# Antibody design against an ECF subfamily sigma-70 factor

The target is an RNA polymerase sigma-70 factor (ECF subfamily) from Actinomycetes.

Target sequence: MTARARVGGGEALVGLLTDDARVSMPPMPLEYLGRDAVAGFYAALMSADREYHLVPTRANGQPAFGTYLRSSRDGIRRGTGLVVLTLAGDRISAVTRFDNSVLPWFGLPRSLPRA

Starting antibody Fv, with heavy (HC) and light (LC) chains each numbered sequentially: VH: QVQLVQSGAEVKKPGSSVKVSCKASGYTFTYVTIHWVRQAPGQGLEWIGYIAPRYGVTEYNQKFKDKATITADESTNTAYMELSSLRSEDTAVYYCARVHGFNVYWGQGTLVTVSS VL: DIQMTQSPSTLSASVGDRVTITCSASSSVSSVHWYQQKPGKAPKLLIYTVSNLQSGVPARFSGSGSGTEFTLTISSLQPDDFATYYCHQDSSEPLTFGQGTKVEVK

Here is the predicted structure of the unmutated complex.
């Protein structure tokens, strides 16, 4: 089961963040702290005019999903990474993004066939 | 507790095929990948490929794409690998490995011996 | 294909020794994992993503490295540690293992 996310969906995501939410991208040392910083990171990412395909999984009980981009050359959707959500009640306190090599560790293929 | 049980050892003639099974208990195949790895006698580990059973997607080491066919049946929590056109150099222990969340659970291995 | 080359291929050591095994990738990889294998048994994951110890792995095991050079260290070798060790990369398909390092009794 796959879902699509369009650029602009970030406003709904921001409403789900705690005030002290953070984004990290291990092993990179960079971390965005606070709702505004997280929103800024997300807005910059989405400004690339990319159509992401989101595929759900589980990461040791946490909600998670693979992100995929469709190649215009062959239509194959290639994995770009894994996103893991950390919850505080019904809101998101952290977003952690891993590179595409992590996808098979969480049950996801590194590519999906044409839609 | 996750356990993977593989089918028993096989002795095969060159040119034949074999199908090795790998049955998981304790978890479903929904959010896992199942990898196949072989080890010839006295040799190291060689990755054959994996399947993501939820999506029916397989990825193969190019070396094995005309040798191995990997499948899975979610209803029985069983993965399969069929090896075709067996040759003596295919003699090895074949392992399945269930991967999820940086945890790897290995089957006990299946020795496939190819001899005339 | 990314080739993983381990050094040494065989290492003779005594209980209590500090053991270091190196793994060199033919091109840069984002991560390396380390497996232990004893005769007649399936491999066991020791360390994932360079330096993270798998649950149940003793603290005497550690990993480090980046780019093309990675190490596995056993700070004080124990009798249970005589085994063959493999490094493994999953940055690029095909997934590949090093040729193995056998740690044996001196």
């Amino acid at each position: 089961m796959t879902a699509r996310a369009r650029v602009g969906g970030g406003e709904a995501l921001v409403g789900l963040l705690t005030d002290d939410a953070r984004v990290s991208m291990p092993p990179m040392p960079l971390e965005y702290l606070g709702r505004d910083a997280v929103a800024g990171f997300y807005a910059a990412l989405m400004s690339a005019d990319r159509e992401y395909h989101l595929v759900p999984t589980r990461a040791n009980g946490q909600p998670a999903f693979g992100t995929y981009l469709r190649s215009s050359r062959d239509g194959i959707r290639r994995g770009t990474g894994l996103v893991v959500l950390t919850l505080a009640g019904d809101r998101i306190s952290a977003v952690t993004r891993f590179d595409n090599s992590v996808l098979p560790w969480f049950g996801l293929p590194r590519s999906l066939p044409r839609a | 507790q996750v356990q993977l049980v593989q089918s028993g050892a096989e002795v095969k003639k060159p040119g034949s095929s074999v199908k090795v099974s790998c049955k998981a208990s304790g978890y479903t195949f929904t959010y896992v990948t199942i990898h196949w790895v072989r080890q010839a006698p006295g040799q190291g580990l060689e990755w054959i490929g994996y399947i993501a059973p939820r999506y029916g997607v397989t990825e193969y080491n190019q070396k094995f794409k005309d040798k191995a066919t990997i499948t899975a049946d979610e209803s029985t929590n069983t993965a399969y690998m069929e090896l075709s056109s067996l040759r003596s150099e295919d003699t090895a222990v074949y392992y399945c490995a269930r991967v999820h969340g940086f945890n790897v659970y290995w089957g006990q291995g299946t020795l496939v011996t190819v001899s005339s | 294909d990314i080739q993983m080359t381990q050094s040494p291929s065989t290492l003779s050591a005594s209980v209590g020794d500090r053991v270091t095994i190196t793994c060199s990738a033919s091109s840069s990889v984002s991560s390396v994992h380390w497996y232990q294998q004893k005769p007649g048994k399936a491999p066991k994951l020791l360390i994932y993503t360079v330096s993270n110890l798998q649950s149940g792995v003793p603290a005497r095991f550690s990993g480090s490295g980046s780019g093309t050079e990675f190490t596995l260290t056993i700070s004080s070798l124990q009798p249970d540690d005589f085994a063959t060790y493999y490094c493994h990369q999953d940055s690029s398909e095909p997934l590949t293992f090093g040729q193995g390092t056998k740690v044996e009794v001196k």

All structures here are computed models, and the binding outcomes drawn from them are predictions, not measurements.

## HC p.Gly101Asn

Problem: HC Gly101, in CDR-H3, makes a backbone-to-backbone hydrogen bond with target Trp105. What does adding an asparagine side chain do?

Solution: The replacement is predicted to be beneficial, and this mutant succeeds the starting design as the reference. Asparagine keeps the backbone bond, hydrogen-bonds to target Asn60 and packs against Asn60 and Phe106. It probably fills space that glycine leaves empty.

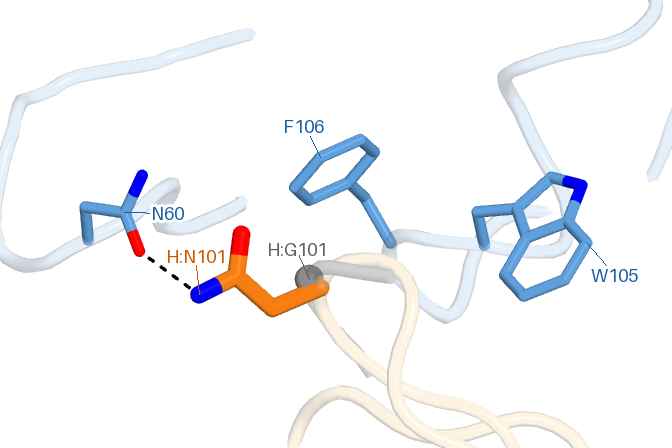
HC p.Gly101Asn beside target Asn60, Trp105 and Phe106, with the old side chain gray, the new one orange and target residues blue. Each close-up shows one of several predicted models, with close polar atoms joined by dashes; the description keeps to bonds found in a majority of the models.

## HC p.Ala52Thr

Problem: HC Ala52, in CDR-H2, rests on target Pro109. How does the slightly larger threonine fare?

Solution: The predicted effect is neutral, so the reference stands. Threonine touches target Gly107, Leu108 and Pro109, but HC Thr33 and HC Tyr50 lose packing on that same loop, possibly cancelling the gain.

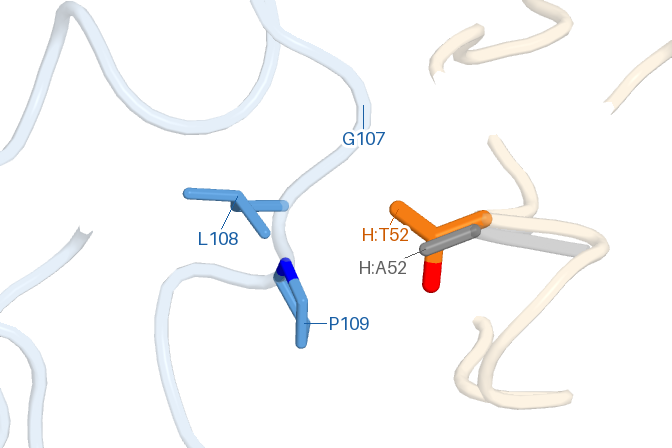
HC p.Ala52Thr with target Gly107, Leu108 and Pro109.

## HC p.Val99Leu and HC p.His100Gln

Problem: In CDR-H3, HC Val99 packs against target Trp105, while HC His100 grazes target Arg58, Trp105 and Phe106. What follows from replacing both?

Solution: The pair is predicted to be strongly deleterious and is dropped. No reliable bound arrangement emerges. Leucine may crowd the tryptophan, but neither replacement can be blamed individually.

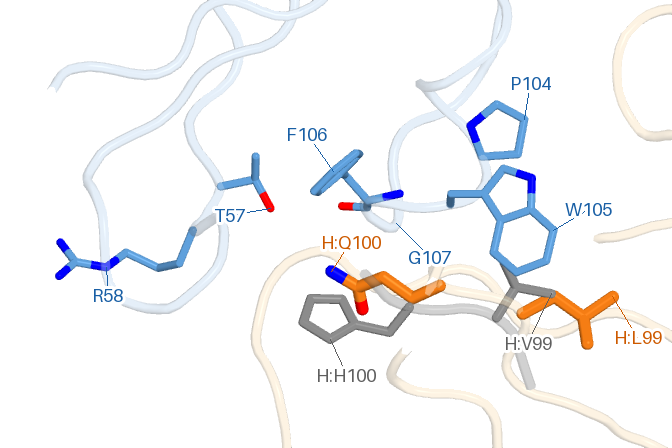
HC p.Val99Leu and HC p.His100Gln with target Arg58, Trp105 and Phe106.

## HC p.Tyr31Leu

Problem: HC Tyr31, in CDR-H1, lies against target Thr57 and Arg58, and its backbone bonds to that of target Gly107. What happens with leucine?

Solution: This mutant is predicted to be neutral and is not kept. Leucine retains only the Thr57 contact, suggesting that the tyrosine's other interactions contribute little.

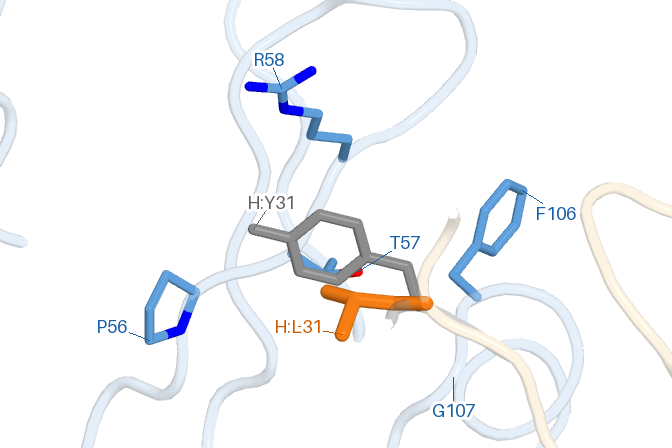
HC p.Tyr31Leu with target Thr57, Arg58 and Gly107.

## HC p.His100Arg and LC p.Leu95Asp

Problem: HC His100 brushes target Arg58, Trp105 and Phe106, and LC Leu95, in CDR-L3, brushes target Arg110. What do two charged replacements bring?

Solution: Together they are predicted to be beneficial, and the mutant becomes the reference. LC Asp95 forms a salt bridge with target Arg110, which also gains packing from HC Tyr50 and HC Glu59. HC Arg100 makes only light contact, and a few hydrogen bonds disappear, including that from HC Asn101 to target Asn60. Charge pairing is a plausible explanation, although neither replacement is tested alone.

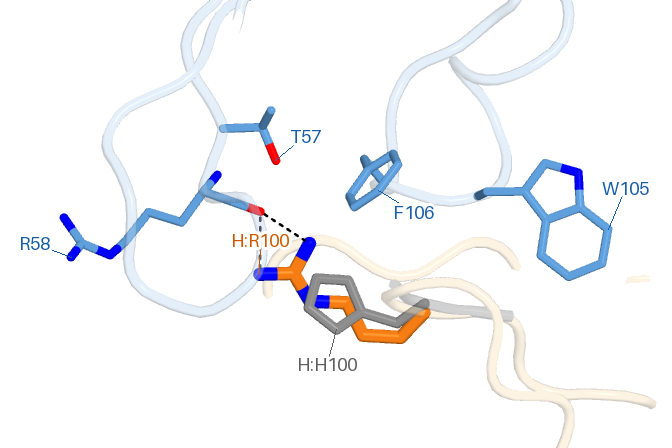
HC p.His100Arg with target Thr57, Arg58, Trp105 and Phe106.

## HC p.His35Ile and HC p.Phe102Ile

Problem: HC His35, in CDR-H1, just reaches target Pro104, while HC Phe102, in CDR-H3, packs against target Val102, Trp105 and Phe106. How do two isoleucines compare?

Solution: The prediction is deleterious, leaving the reference unchanged. HC Ile35 has no stable target contact. HC Ile102 still touches Trp105 and Phe106 and gains a backbone bond to Trp105, but misses target Val102. An aromatic ring may cover this hydrophobic helix better, though either replacement could be responsible.

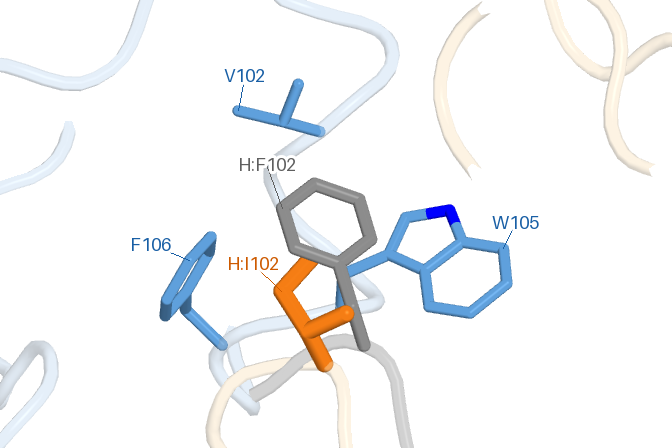
HC p.Phe102Ile with target Val102, Trp105 and Phe106.

## HC p.Val32Tyr

Problem: HC Val32, in CDR-H1, makes glancing contact with target Gly107. What does a large aromatic side chain change?

Solution: Tyrosine is predicted to be deleterious and is discarded. It touches Gly107 just as lightly, while HC Tyr31 loses target Thr57 and HC Glu59 loses contacts with target Arg110. The bulk may shift neighboring loops.

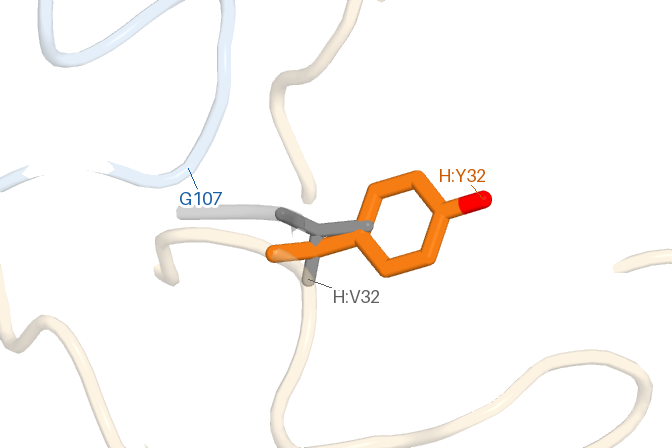
HC p.Val32Tyr with target Gly107.

## HC p.Glu59Asn

Problem: HC Glu59, in CDR-H2, packs against target Arg110 and hydrogen-bonds to the Arg110 backbone and to Ser111. What is the effect of a shorter, uncharged residue?

Solution: A deleterious effect is predicted, and glutamate stays. Asparagine loses the hydrogen bonds and only skims Arg110. It probably lacks the reach, and it offers the arginine no opposite charge.

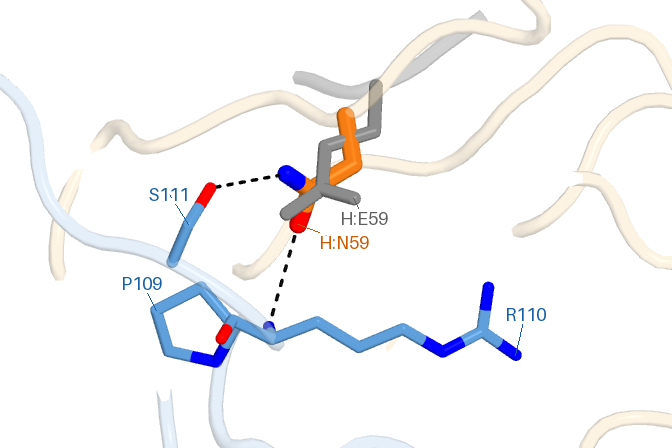
HC p.Glu59Asn with target Pro109, Arg110 and Ser111.

## HC p.Ala52Leu and HC p.Glu59Asp

Problem: HC Ala52 sits on target Pro109, and HC Glu59 bonds to target Arg110 and Ser111. What if the first grows and the second shortens but keeps its charge?

Solution: The combination is predicted to be strongly deleterious and is set aside. The complex cannot be modelled with confidence. Crowding by leucine and lost reach with aspartate are both possible, and this mutant cannot separate them.

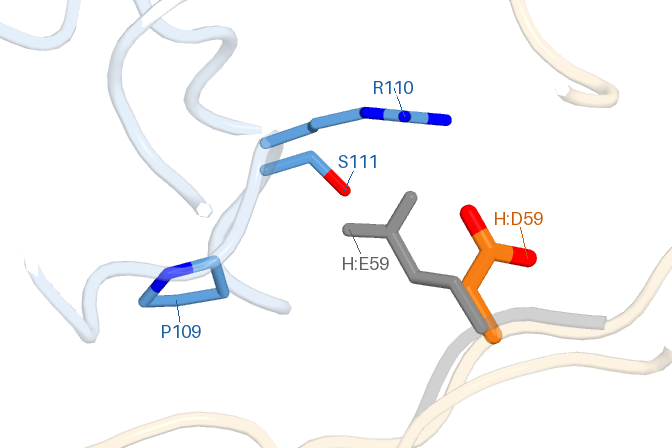
HC p.Glu59Asp, laid onto the earlier design's pose, with target Pro109, Arg110 and Ser111.

## HC p.Ala52Arg and LC p.Ser91Pro

Problem: HC Ala52 contacts target Pro109, and LC Ser91, in CDR-L3, lightly touches target Ser101. How do arginine and proline fare?

Solution: This mutant is predicted to be strongly deleterious, so the reference holds. No dependable binding geometry is found. Arginine may be too large for the space, or proline may distort CDR-L3.

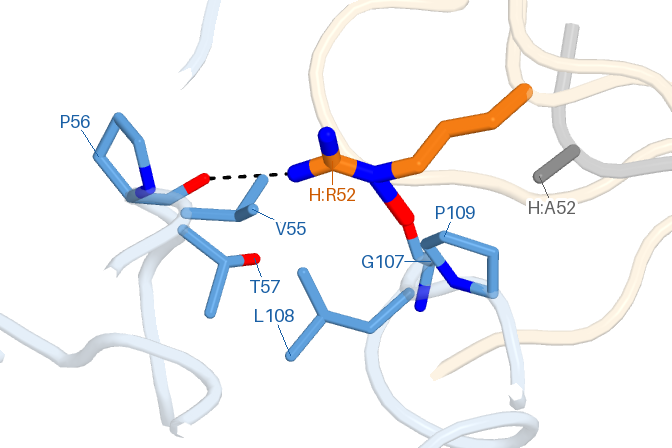
HC p.Ala52Arg with target Gly107, Leu108 and Pro109.

## HC p.Phe29Pro and HC p.Ala52Thr

Problem: HC Phe29, in CDR-H1, has no lasting target contact, and HC Ala52 rests on target Pro109. What happens when proline accompanies the threonine tried earlier?

Solution: The predicted outcome is beneficial, and both replacements enter the reference. HC Thr52 packs along target Gly107 to Pro109. HC Glu59 gains a salt bridge to target Arg110, HC Tyr31 reaches target Pro56 and HC Val57 reaches target Pro113, while some other packing is lost. Threonine alone is neutral in an earlier reference, so HC Pro29, which stays off the target, may help indirectly by reshaping its loop.

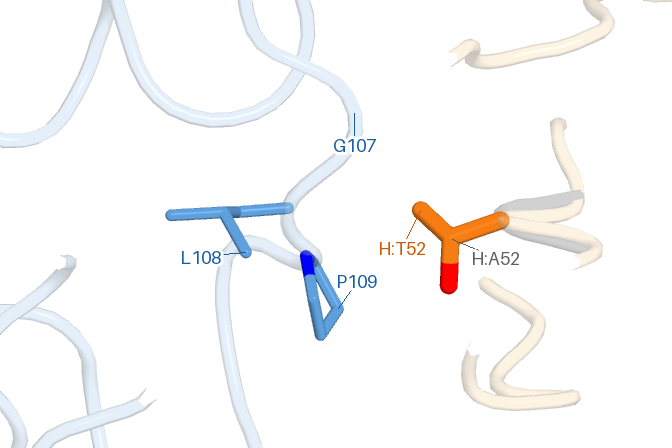
HC p.Ala52Thr with target Gly107, Leu108 and Pro109.

## LC p.Asn52Thr

Problem: LC Asn52, in CDR-L2, makes no steady contact with the target. Does threonine make a difference?

Solution: The replacement is predicted to be neutral and is not adopted. Threonine also stays clear of the target, which probably explains the result.

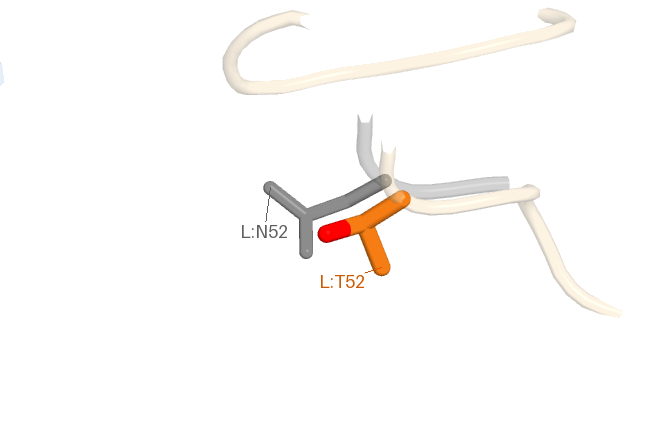
LC p.Asn52Thr, with no target residue close enough to be drawn.

## LC p.Val50Ala and LC p.Asn52Thr

Problem: Neither LC Val50 nor LC Asn52, both in CDR-L2, consistently touches the target. What does changing them together do?

Solution: The prediction is neutral, and the reference remains. Neither new residue engages the target. HC Asn101 gains packing on target Asn60, apparently to little effect.

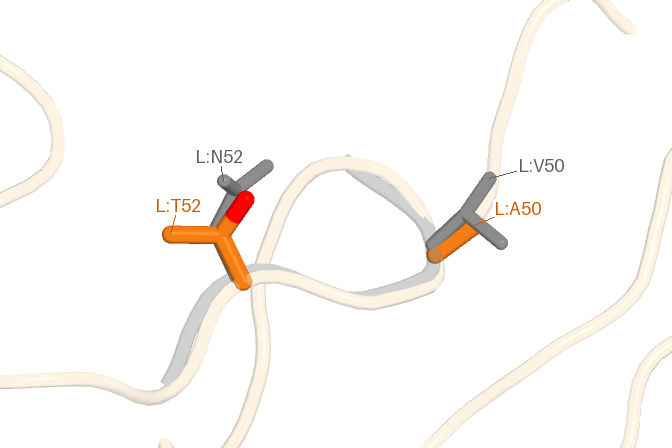
LC p.Val50Ala and LC p.Asn52Thr, with no target residue close enough to be drawn.

## HC p.Thr33Ile and HC p.Tyr55Glu

Problem: HC Thr33, in CDR-H1, packs on target Pro104 and hydrogen-bonds to its backbone. HC Tyr55, in CDR-H2, packs against target Met1, Val55 and Leu108 and bonds to the target Pro56 backbone. What do isoleucine and glutamate do here?

Solution: They are predicted to be deleterious together and are not retained. HC Ile33 packs on target Pro104 and Gly107 but has no hydroxyl for the hydrogen bond. HC Glu55 only grazes the hydrophobic patch, a poor setting for a charge. HC Arg54 picks up a bond to the Pro56 backbone, but either loss could outweigh it.

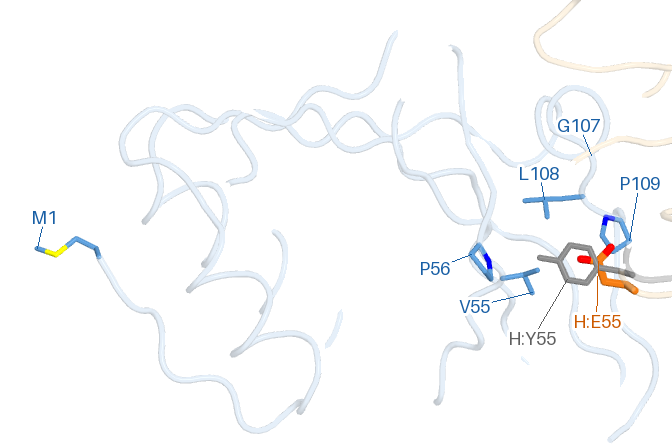
HC p.Tyr55Glu with target Met1, Val55, Pro56 and Leu108.

## HC p.Thr30Glu

Problem: HC Thr30, in CDR-H1, has no stable target contact. What comes of adding a negative charge?

Solution: Glutamate is predicted to be neutral, and threonine stays. HC Asn101 regains its hydrogen bond to target Asn60, but the new side chain finds no partner and probably faces solvent.

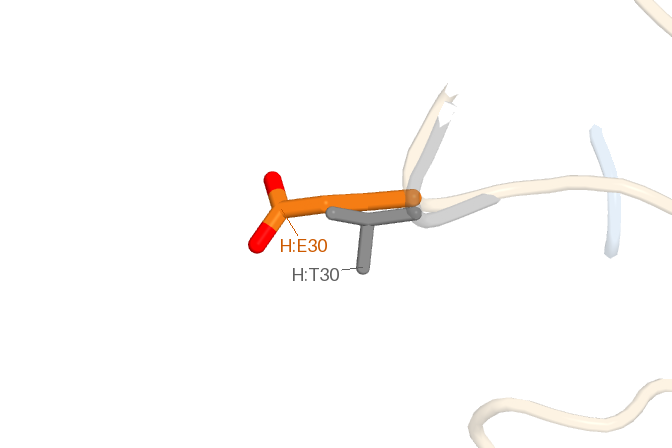
HC p.Thr30Glu, with no target residue close enough to be drawn.

## HC p.Thr52Ala and HC p.Asn101Glu

Problem: HC Thr52 packs along target Gly107 to Pro109, while HC Asn101 touches target Phe106 and bonds to the target Trp105 backbone. How does the pairing of alanine and glutamate compare?

Solution: The net prediction is neutral, so the reference is kept. HC Ala52 contacts the loop only lightly. HC Glu101 preserves both interactions and adds a hydrogen bond to the target Asn60 backbone. Both replacements may be tolerated, or their effects may offset each other.

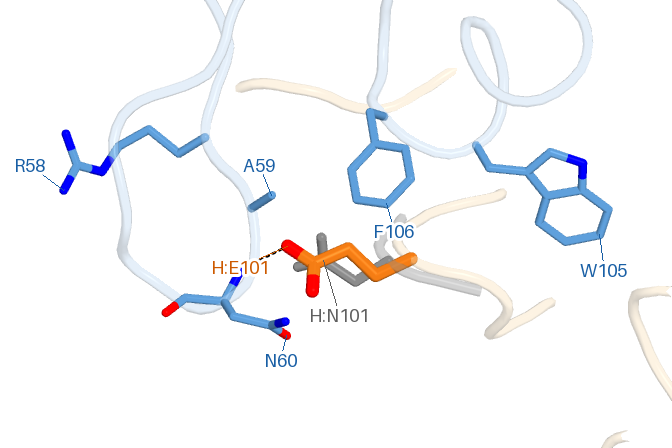
HC p.Asn101Glu with target Asn60, Trp105 and Phe106.

## HC p.Thr52Leu

Problem: HC Thr52 lies against target Gly107, Leu108 and Pro109. What does leucine do on its own?

Solution: Leucine is predicted to be strongly deleterious and is rejected. It touches the same residues, but HC Tyr50 loses target Pro109, and LC Asp90 loses its backbone bond to target Arg110, although LC Glu93 gains a salt bridge there. Its bulk probably displaces the target loop, consistent with the earlier mutants carrying leucine or arginine here.

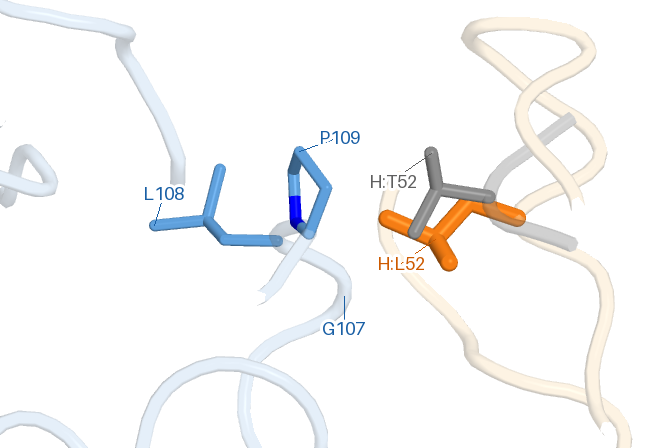
HC p.Thr52Leu with target Gly107, Leu108 and Pro109.

## The final design

The best design overall carries HC p.Phe29Pro, HC p.Ala52Thr, HC p.His100Arg, HC p.Gly101Asn and LC p.Leu95Asp. It is predicted to bind far better than the starting design, with moderate confidence in the modelled interface.

Final sequence: VH: QVQLVQSGAEVKKPGSSVKVSCKASGYTPTYVTIHWVRQAPGQGLEWIGYITPRYGVTEYNQKFKDKATITADESTNTAYMELSSLRSEDTAVYYCARVRNFNVYWGQGTLVTVSS VL: DIQMTQSPSTLSASVGDRVTITCSASSSVSSVHWYQQKPGKAPKLLIYTVSNLQSGVPARFSGSGSGTEFTLTISSLQPDDFATYYCHQDSSEPDTFGQGTKVEVK

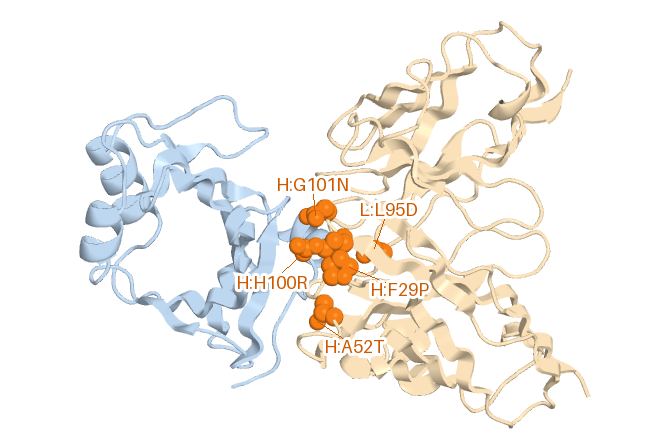
The final complex, with the target pale blue, the binder pale orange and side chains that differ from the start as orange spheres.

## What this target wants from a binder

The predictions favor a largely hydrophobic enclosure for target Trp105, built from HC Val99, HC Phe102, HC Val104, LC His33 and LC Leu45, with a hydrogen bond from LC Asp90. At HC 101 they prefer asparagine to glycine, and glutamate may also serve. Both keep the backbone bond to Trp105 while reaching target Phe106.

Around target Arg110, the models favor acidic partners: a full-length glutamate at HC 59 and probably aspartate at LC 95. The neighboring target loop suits a small residue, alanine or threonine, at HC 52. HC Thr33, HC Tyr50 and HC Tyr55 combine packing with hydroxyl groups that can bond to the target backbone, and proline at HC 29 may help indirectly.

The predictions argue against bulk at HC 52 or HC 32 and against shortening HC 59. Paired replacements also suggest caution over altering HC 33 or HC 99, or removing the rings at HC 55 and HC 102. The replacements tried at HC 30, HC 31, LC 50 and LC 52 make little predicted difference.